Nanobody substitutions against a DUF1232 domain-containing protein

The target is a DUF1232 domain-containing protein from a Myxococcales bacterium.

Target sequence: MALSQHASELFDSLCKDFEPVHLIHLKDEMRAQLDNFREAANEHEMLPIDLAQELHDKLNVLFRQMGTYSPEQQRLVVGAARYFVSEQDEYPDTETILGLDDDVSVFNHVVALLGRDDLRMHY

Starting nanobody, numbered sequentially rather than by an antibody scheme: QVQLVESGGGSVQAGGSLRLSCAASGRDSDLNAMAWFRQAPGKERENVAVIIREFGMTYYAESVKGRFTISRDNAKNTVYLQMNSLKPEDTAVYYCAAQDVITEDFKNAGAYDYWGQGTQVTVSS

In silico complex, binder last:
């Protein structure tokens, strides 16, 4: 497991109960975050926009399958999505390039716990 | 404009099973929540089960948990209510309802924009 203590603690704090309407709002936030990465990629050619796109799309796969998971597993999916949307607000612009690695690590952690190794991302 | 048509109601003895269907027609891509409500004589209409179509999440009234199952067939734009272990207290007119965009009040009848005409379920002891 490659999560830092900070990433693990933040992720755990985001794995909270939610209402279904909050999933719709969270999907909108995920799309907005993808747009933020696209803008950052224009200024920092080191950012892998394909990776950000893949993460966004795979989080949406999990959202469409939310009803197949237990309540505990659902909170993990929501935690990964919240981590994705919150990471950019907390890092300086010079660190935006490195923040996506944590997002992917959190996502891979969640899909492993869900038994969804078919969705694992490689970076 | 959306039309909801229920089917599958009828009479059954206690302990029996029934399966209700609700077919939606008209504008179909925006129906994010579909639900079953029921109304017994002299009582207010109450939520029985809800399914959030986009996420496949389901919710049940306490009185039916473990006995009733709501499910969907998105290809047919149809929602089902499988009712097992029926009790006389389940006797009611069952209504299908739908809302275009899910709200926080999705268990409340007032949140639903479209309603079927209802189907009678009678459970004898």
């Amino acid at each position: 497991m490659a999560l830092s203590q900070h990433a693990s603690e933040l992720f755990d704090s985001l794995c909270k109960d939610f209402e279904p309407v909050h999933l719709i709002h969270l999907k909108d936030e995920m799309r907005a975050q993808l747009d933020n990465f696209r803008e950052a990629a224009n200024e920092h050619e080191m950012l892998p926009i394909d990776l950000a796109q893949e993460l966004h799309d795979k989080l949406n796969v999990l959202f469409r399958q939310m009803g197949t998971y237990s309540p505990e597993q659902q909170r993990l999916v929501v935690g990964a999505a919240r981590y994705f949307v919150s990471e950019q607000d907390e890092y300086p612009d010079t660190e935006t390039i490195l923040g996506l690695d944590d997002d992917v690590s959190v996502f891979n952690h969640v899909v492993a716990l869900l038994g969804r190794d078919d969705l694992r991302m490689h970076y | 404009q959306v039309q909801l048509v229920e089917s599958g109601g009828g009479s059954v003895q206690a302990g029996g099973s029934l399966r209700l269907s609700c077919a939606a027609s008209g504008r179909d891509s925006d129906l994010n929540a579909m639900a079953w409500f029921r109304q017994a004589p002299g009582k207010e209409r109450e939520n029985v089960a809800v399914i959030i179509r986009e996420f496949g999440m389901t919710y049940y009234a306490e009185s039916v948990k473990g006995r009733f199952t709501i499910s969907r067939d998105n290809a047919k734009n149809t929602v089902y209510l499988q009712m097992n272990s029926l009790k006389p207290e389940d006797t009611a007119v069952y209504y299908c309802a739908a809302q275009d965009v899910i709200t926080e009040d999705f268990k409340n009848a007032g949140a639903y924009d479209y309603w079927g005409q209802g189907t009678q379920v009678t459970v004898s002891s």

All structures and binding effects described here are computed, not measured.

The first mutant combines I52R and Y59W, and it underperforms the starting design in silico by a wide margin. The binder's Ile52 and Tyr59, both in CDR2, originally rest against the target's Pro20, whereas the mutant cannot be placed reliably on the target. A charged arginine and a bulkier ring may both fit poorly around a nonpolar proline. The starting design remains the current lead.

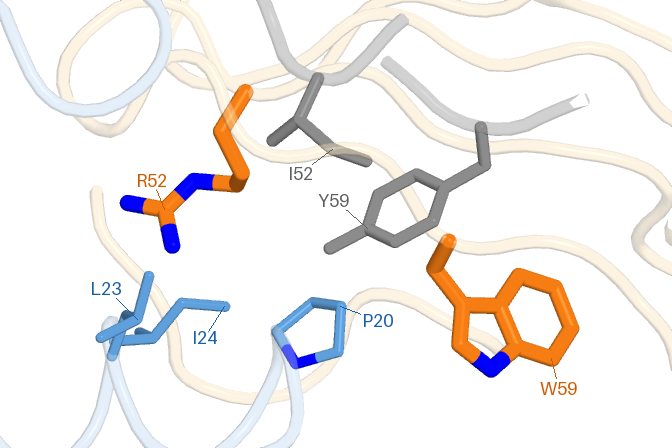
I52R and Y59W beside target Pro20, Leu23 and Ile24, with old side chains gray, new ones orange and target residues blue. Only one of the repeated predictions is pictured each time, with dashes for its possible hydrogen bonds; the text goes by what most predictions agree on, which may be fewer bonds.

With I52V and I102P, predicted affinity is much lower. In the current lead, Ile102 of CDR3 lies against target Pro20 and Ile24, joining Ile52 around the proline. The mutant has no dependable binding geometry. Both substitutions remove nonpolar bulk, and proline also restricts the loop backbone, so either could be responsible.

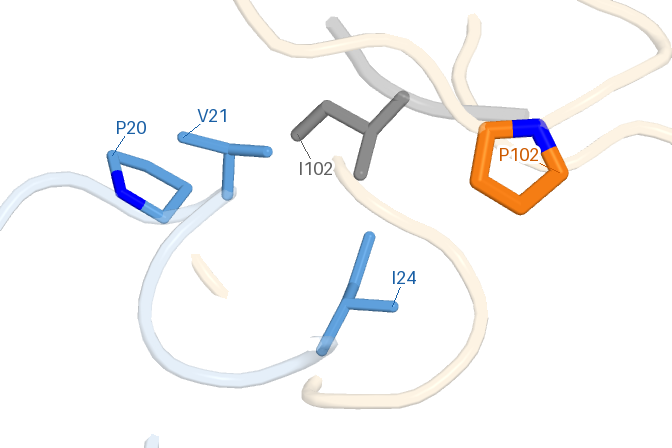
I102P with target Pro20, Val21 and Ile24.

Pairing E54D with F55I makes the modelled interface deteriorate sharply, leaving no trustworthy pose. The binder's Glu54 normally forms a salt bridge with target Lys27. Its neighbor Phe55 nestles among target Leu23, Ile24, Lys27 and Phe63 and makes a backbone hydrogen bond to Gly67. Aspartate keeps the charge with less reach, and isoleucine may not fill the space of a flat ring.

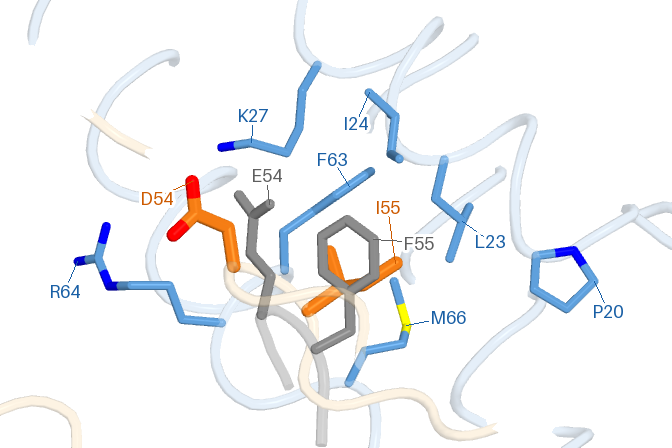
F55I and E54D with target Pro20, Leu23, Ile24, Lys27, Phe63, Arg64 and Met66.

The F55Y and I102F mutant falls far below the current lead in predicted affinity, and its position on the target is uncertain. Tyrosine keeps the ring at binder position 55 but brings a hydroxyl into largely hydrophobic surroundings, where it could lack room or a partner. Phenylalanine at 102 adds bulk next to target Pro20 and Ile24.

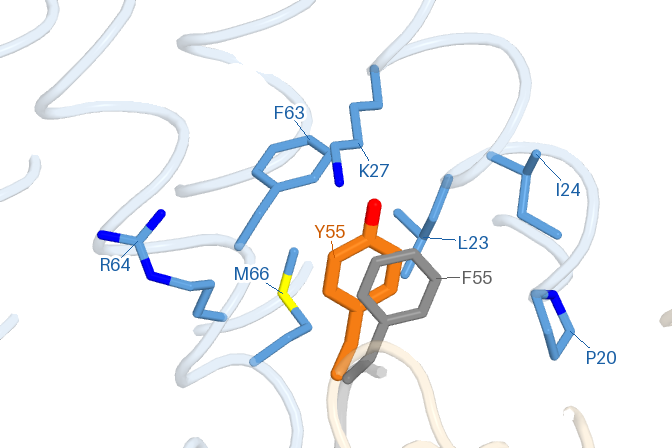
F55Y with target Pro20, Leu23, Ile24, Lys27, Phe63, Arg64 and Met66.

Y59R together with T103D underperforms in silico. Where the binder's Tyr59 leaned on target Pro20, arginine only grazes Glu19 and Pro20. CDR3 position 103 makes no lasting contact as either threonine or aspartate. The likelier cost is the loss of the ring against the proline, which a nearby opposite charge does not appear to repay.

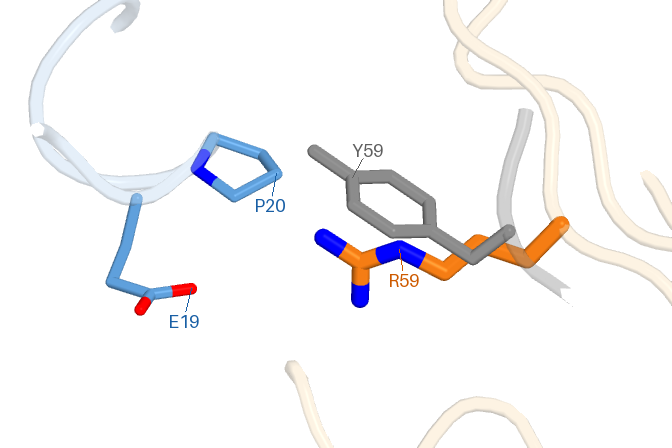
Y59R with target Glu19 and Pro20.

Predicted affinity drops steeply for F55S with G56K, and no reliable complex emerges. Serine is small and polar, so it cannot reproduce the hydrophobic contacts of the binder's Phe55. Lysine puts a long, charged chain where Gly56 of CDR2 only brushed target Gly67. Losing the ring could be explanation enough, but the two effects are not separated.

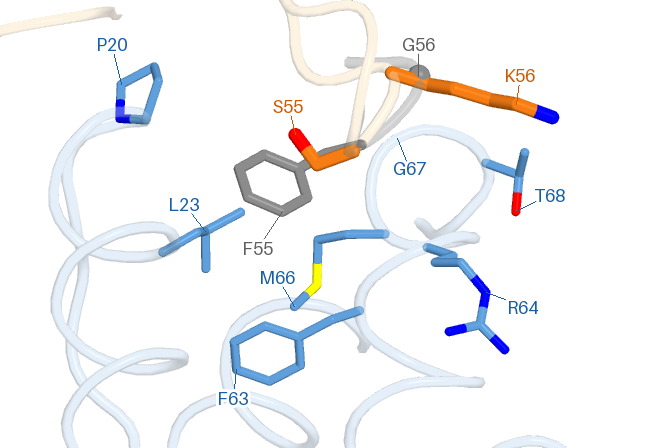
F55S and G56K with target Pro20, Leu23, Phe63, Arg64, Met66, Gly67 and Thr68.

A mutant carrying I52F and E104I does far worse in silico than the current lead and finds no convincing placement. Phenylalanine may be the wrong shape for the spot that Ile52 fills against target Pro20. Glu104 in CDR3 made only glancing contact with target Val21, and a hydrophobic replacement there brings no evident rescue.

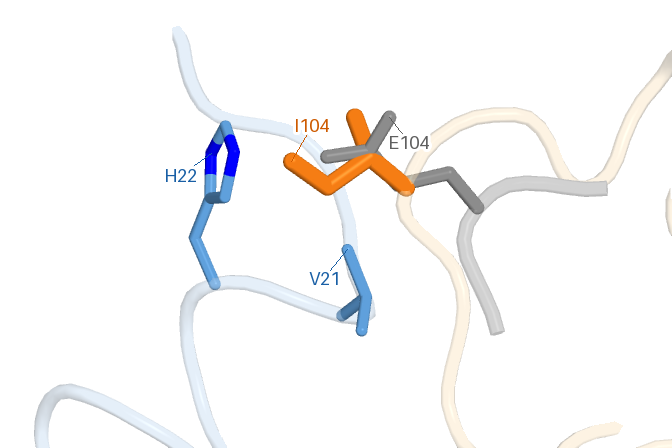
E104I with target Val21 and His22.

When Y59N accompanies I102F, the modelled interface deteriorates. Asn59 loses the tyrosine's hold on target Pro20. Phe102 touches Pro20 and Val21 but gives up Ile24, and the binder's Phe106, also in CDR3, comes away from Pro20. Thinner cover over the proline plausibly explains the decline. Since Phe102 still allows a defined pose here, F55Y becomes the stronger suspect in the earlier pairing.

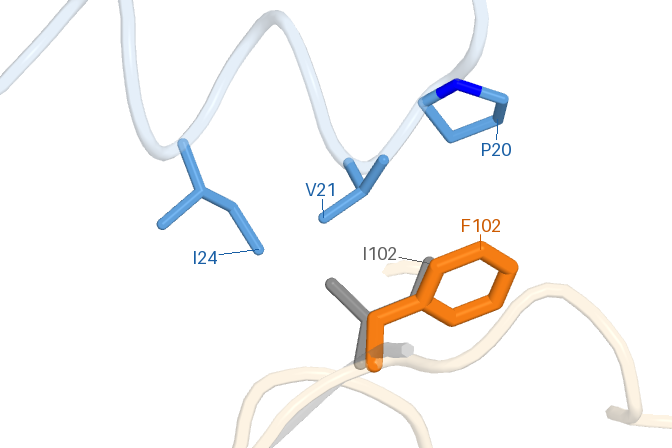
I102F with target Pro20, Val21 and Ile24.

Combining I52R and G56K gives a much lower predicted affinity, with no credible binding mode. One positive charge replaces the binder's hydrophobic contact with target Pro20, and another arrives beside target Gly67, near Arg64. Burying a charge and approaching a like charge can both be costly, though neither substitution is tested alone.

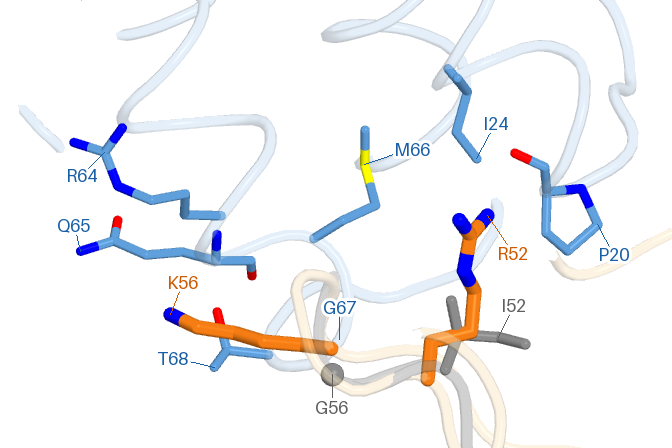
I52R and G56K laid onto the earlier design's pose, with target Pro20, Ile24, Arg64, Gln65, Met66, Gly67 and Thr68.

The F55V and G56R mutant underperforms heavily in silico, and its docking is unresolved. Valine is hydrophobic but probably too small to span target Leu23, Ile24 and Phe63 as the binder's Phe55 does. Arginine again places a positive charge close to target Arg64. The current lead is still the starting design.

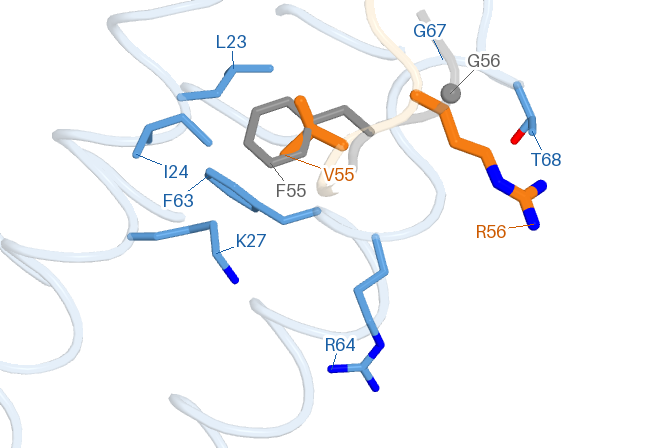
F55V and G56R with target Leu23, Ile24, Lys27, Phe63, Arg64, Gly67 and Thr68.

With D30T and I102L, predicted affinity is higher. Leu102 keeps the isoleucine's contacts with target Pro20 and Ile24 and adds Val21. Leucine is the same size but branches farther from the backbone, which may let it cover this helical patch more fully than isoleucine, proline or phenylalanine. CDR1 position 30 has no persistent contact before or after, although an indirect contribution remains possible. Both substitutions are carried forward in what is now the current lead.

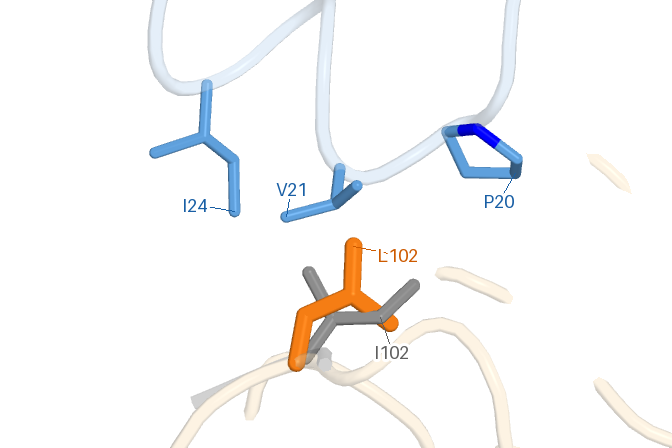
I102L with target Pro20, Val21 and Ile24.

Adding A33L and G56M improves the modelled interface. In the current lead, Gly56 merely skims target Arg64 and Gly67, whereas methionine settles against Thr68. The position can evidently hold a long side chain, and methionine may suit it because it is flexible without the charge of lysine or arginine. Position 33 in CDR1 makes no sustained target contact as alanine or leucine, but could help by supporting the loops. This mutant becomes the current lead, with both substitutions kept.

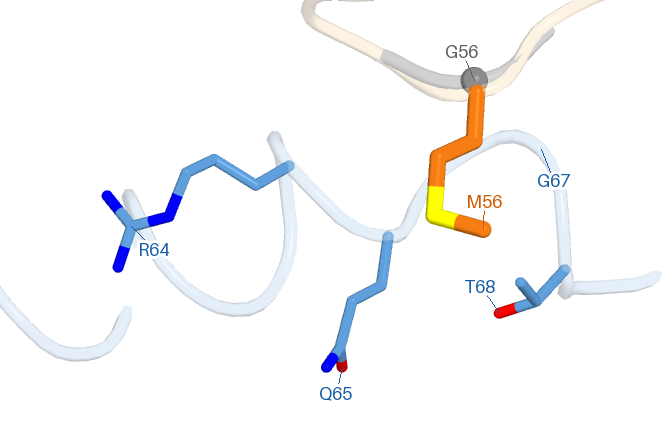
G56M with target Arg64, Gln65, Gly67 and Thr68.

I52L with A111V underperforms the current lead substantially in silico. Leu52 still meets target Pro20, and CDR3 position 111 makes no regular contact with either side chain. The losses lie elsewhere: the binder's Phe55 gives up a backbone hydrogen bond that the current lead makes to target Met66, and Leu102 leaves target Val21. This suggests a shift in how the loops are seated.

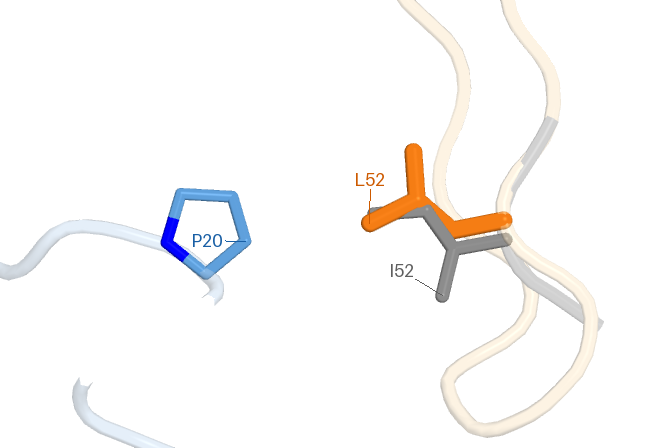
I52L with target Pro20.

For I52L with E104A, predicted affinity is far lower. Leu52 keeps the contact with target Pro20, and Ala104 sits against target Val21, which glutamate only grazed. However, the binder's Leu102 loses both Pro20 and Val21. I52L is common to this mutant and the previous one, and both disturb Leu102, so the exact shape of isoleucine may help position the neighboring loop.

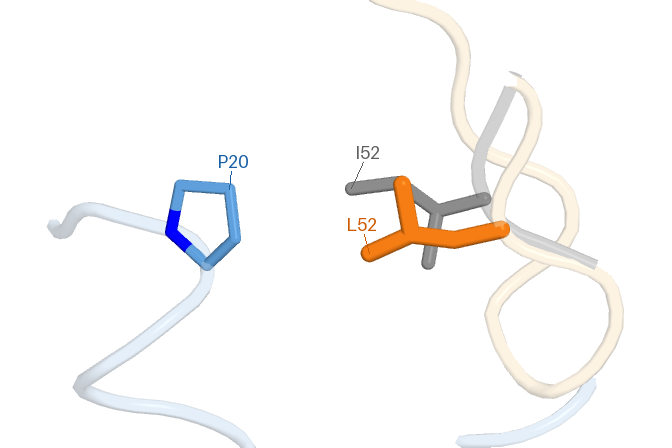
I52L with target Pro20.

The modelled interface deteriorates markedly under E54Y and F106W. Tyr54 trades the salt bridge to target Lys27 for contact with Lys27 and Arg64 and a hydrogen bond to Asn60. Trp106 extends from target Pro20 onto Val21 and Ile24. The binder's Met56 also gains target Arg64, Met57 gains Leu23, and Glu104 hydrogen-bonds to His25. Against this, the binder's Ile52 loses target Pro20, Phe55 loses Lys27 and Met57 loses Phe18. The new contacts apparently do not make up for the lost charge pair and the disturbed original fit, and neither substitution is kept.

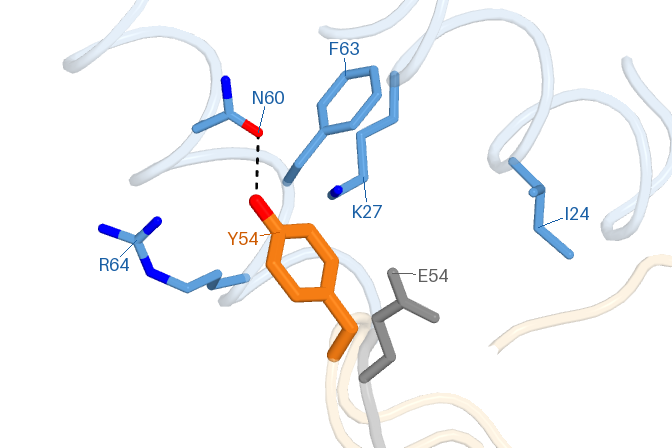
E54Y with target Ile24, Lys27, Asn60, Phe63 and Arg64.

The best design overall carries D30T, A33L, G56M and I102L. It far outperforms the starting nanobody in silico, and its interface is predicted with confidence.

Final sequence: QVQLVESGGGSVQAGGSLRLSCAASGRDSTLNLMAWFRQAPGKERENVAVIIREFMMTYYAESVKGRFTISRDNAKNTVYLQMNSLKPEDTAVYYCAAQDVLTEDFKNAGAYDYWGQGTQVTVSS

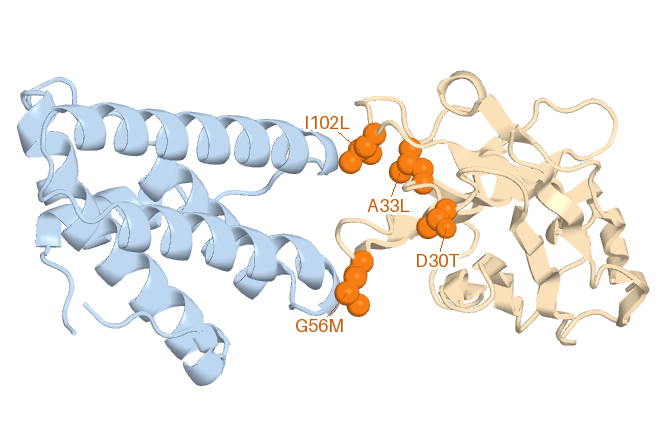
The whole final complex, with the target pale blue, the binder pale orange and side chains that differ from the start as orange spheres.

Against this target, the predictions favor close-fitting hydrophobic side chains from CDR2 and CDR3 over a mostly helical surface. Target Pro20 is best surrounded by the binder's Ile52, Tyr59, Leu102 and Phe106, with the leucine also reaching Val21 and Ile24. Binder position 55 favors phenylalanine, its ring among target Leu23, Ile24, Lys27 and Phe63 and its backbone hydrogen-bonded to Met66 and Gly67. Beside it, Glu54 supplies a negative charge for target Lys27, while the uncharged, flexible Met56 and Met57 cover target Thr68 and target Phe18 and Met66, respectively.

The predictions disfavor replacing the binder's Ile52 or Phe55, even conservatively, as well as shortening or neutralizing Glu54, giving up Tyr59, placing a positive charge at 56, or using proline or phenylalanine at 102. Every substitution was made as part of a pair, so these preferences are inferences, firmest where several mutants agree. Extra contacts appear to help when they leave the existing fit around target Pro20 and binder Phe55 intact.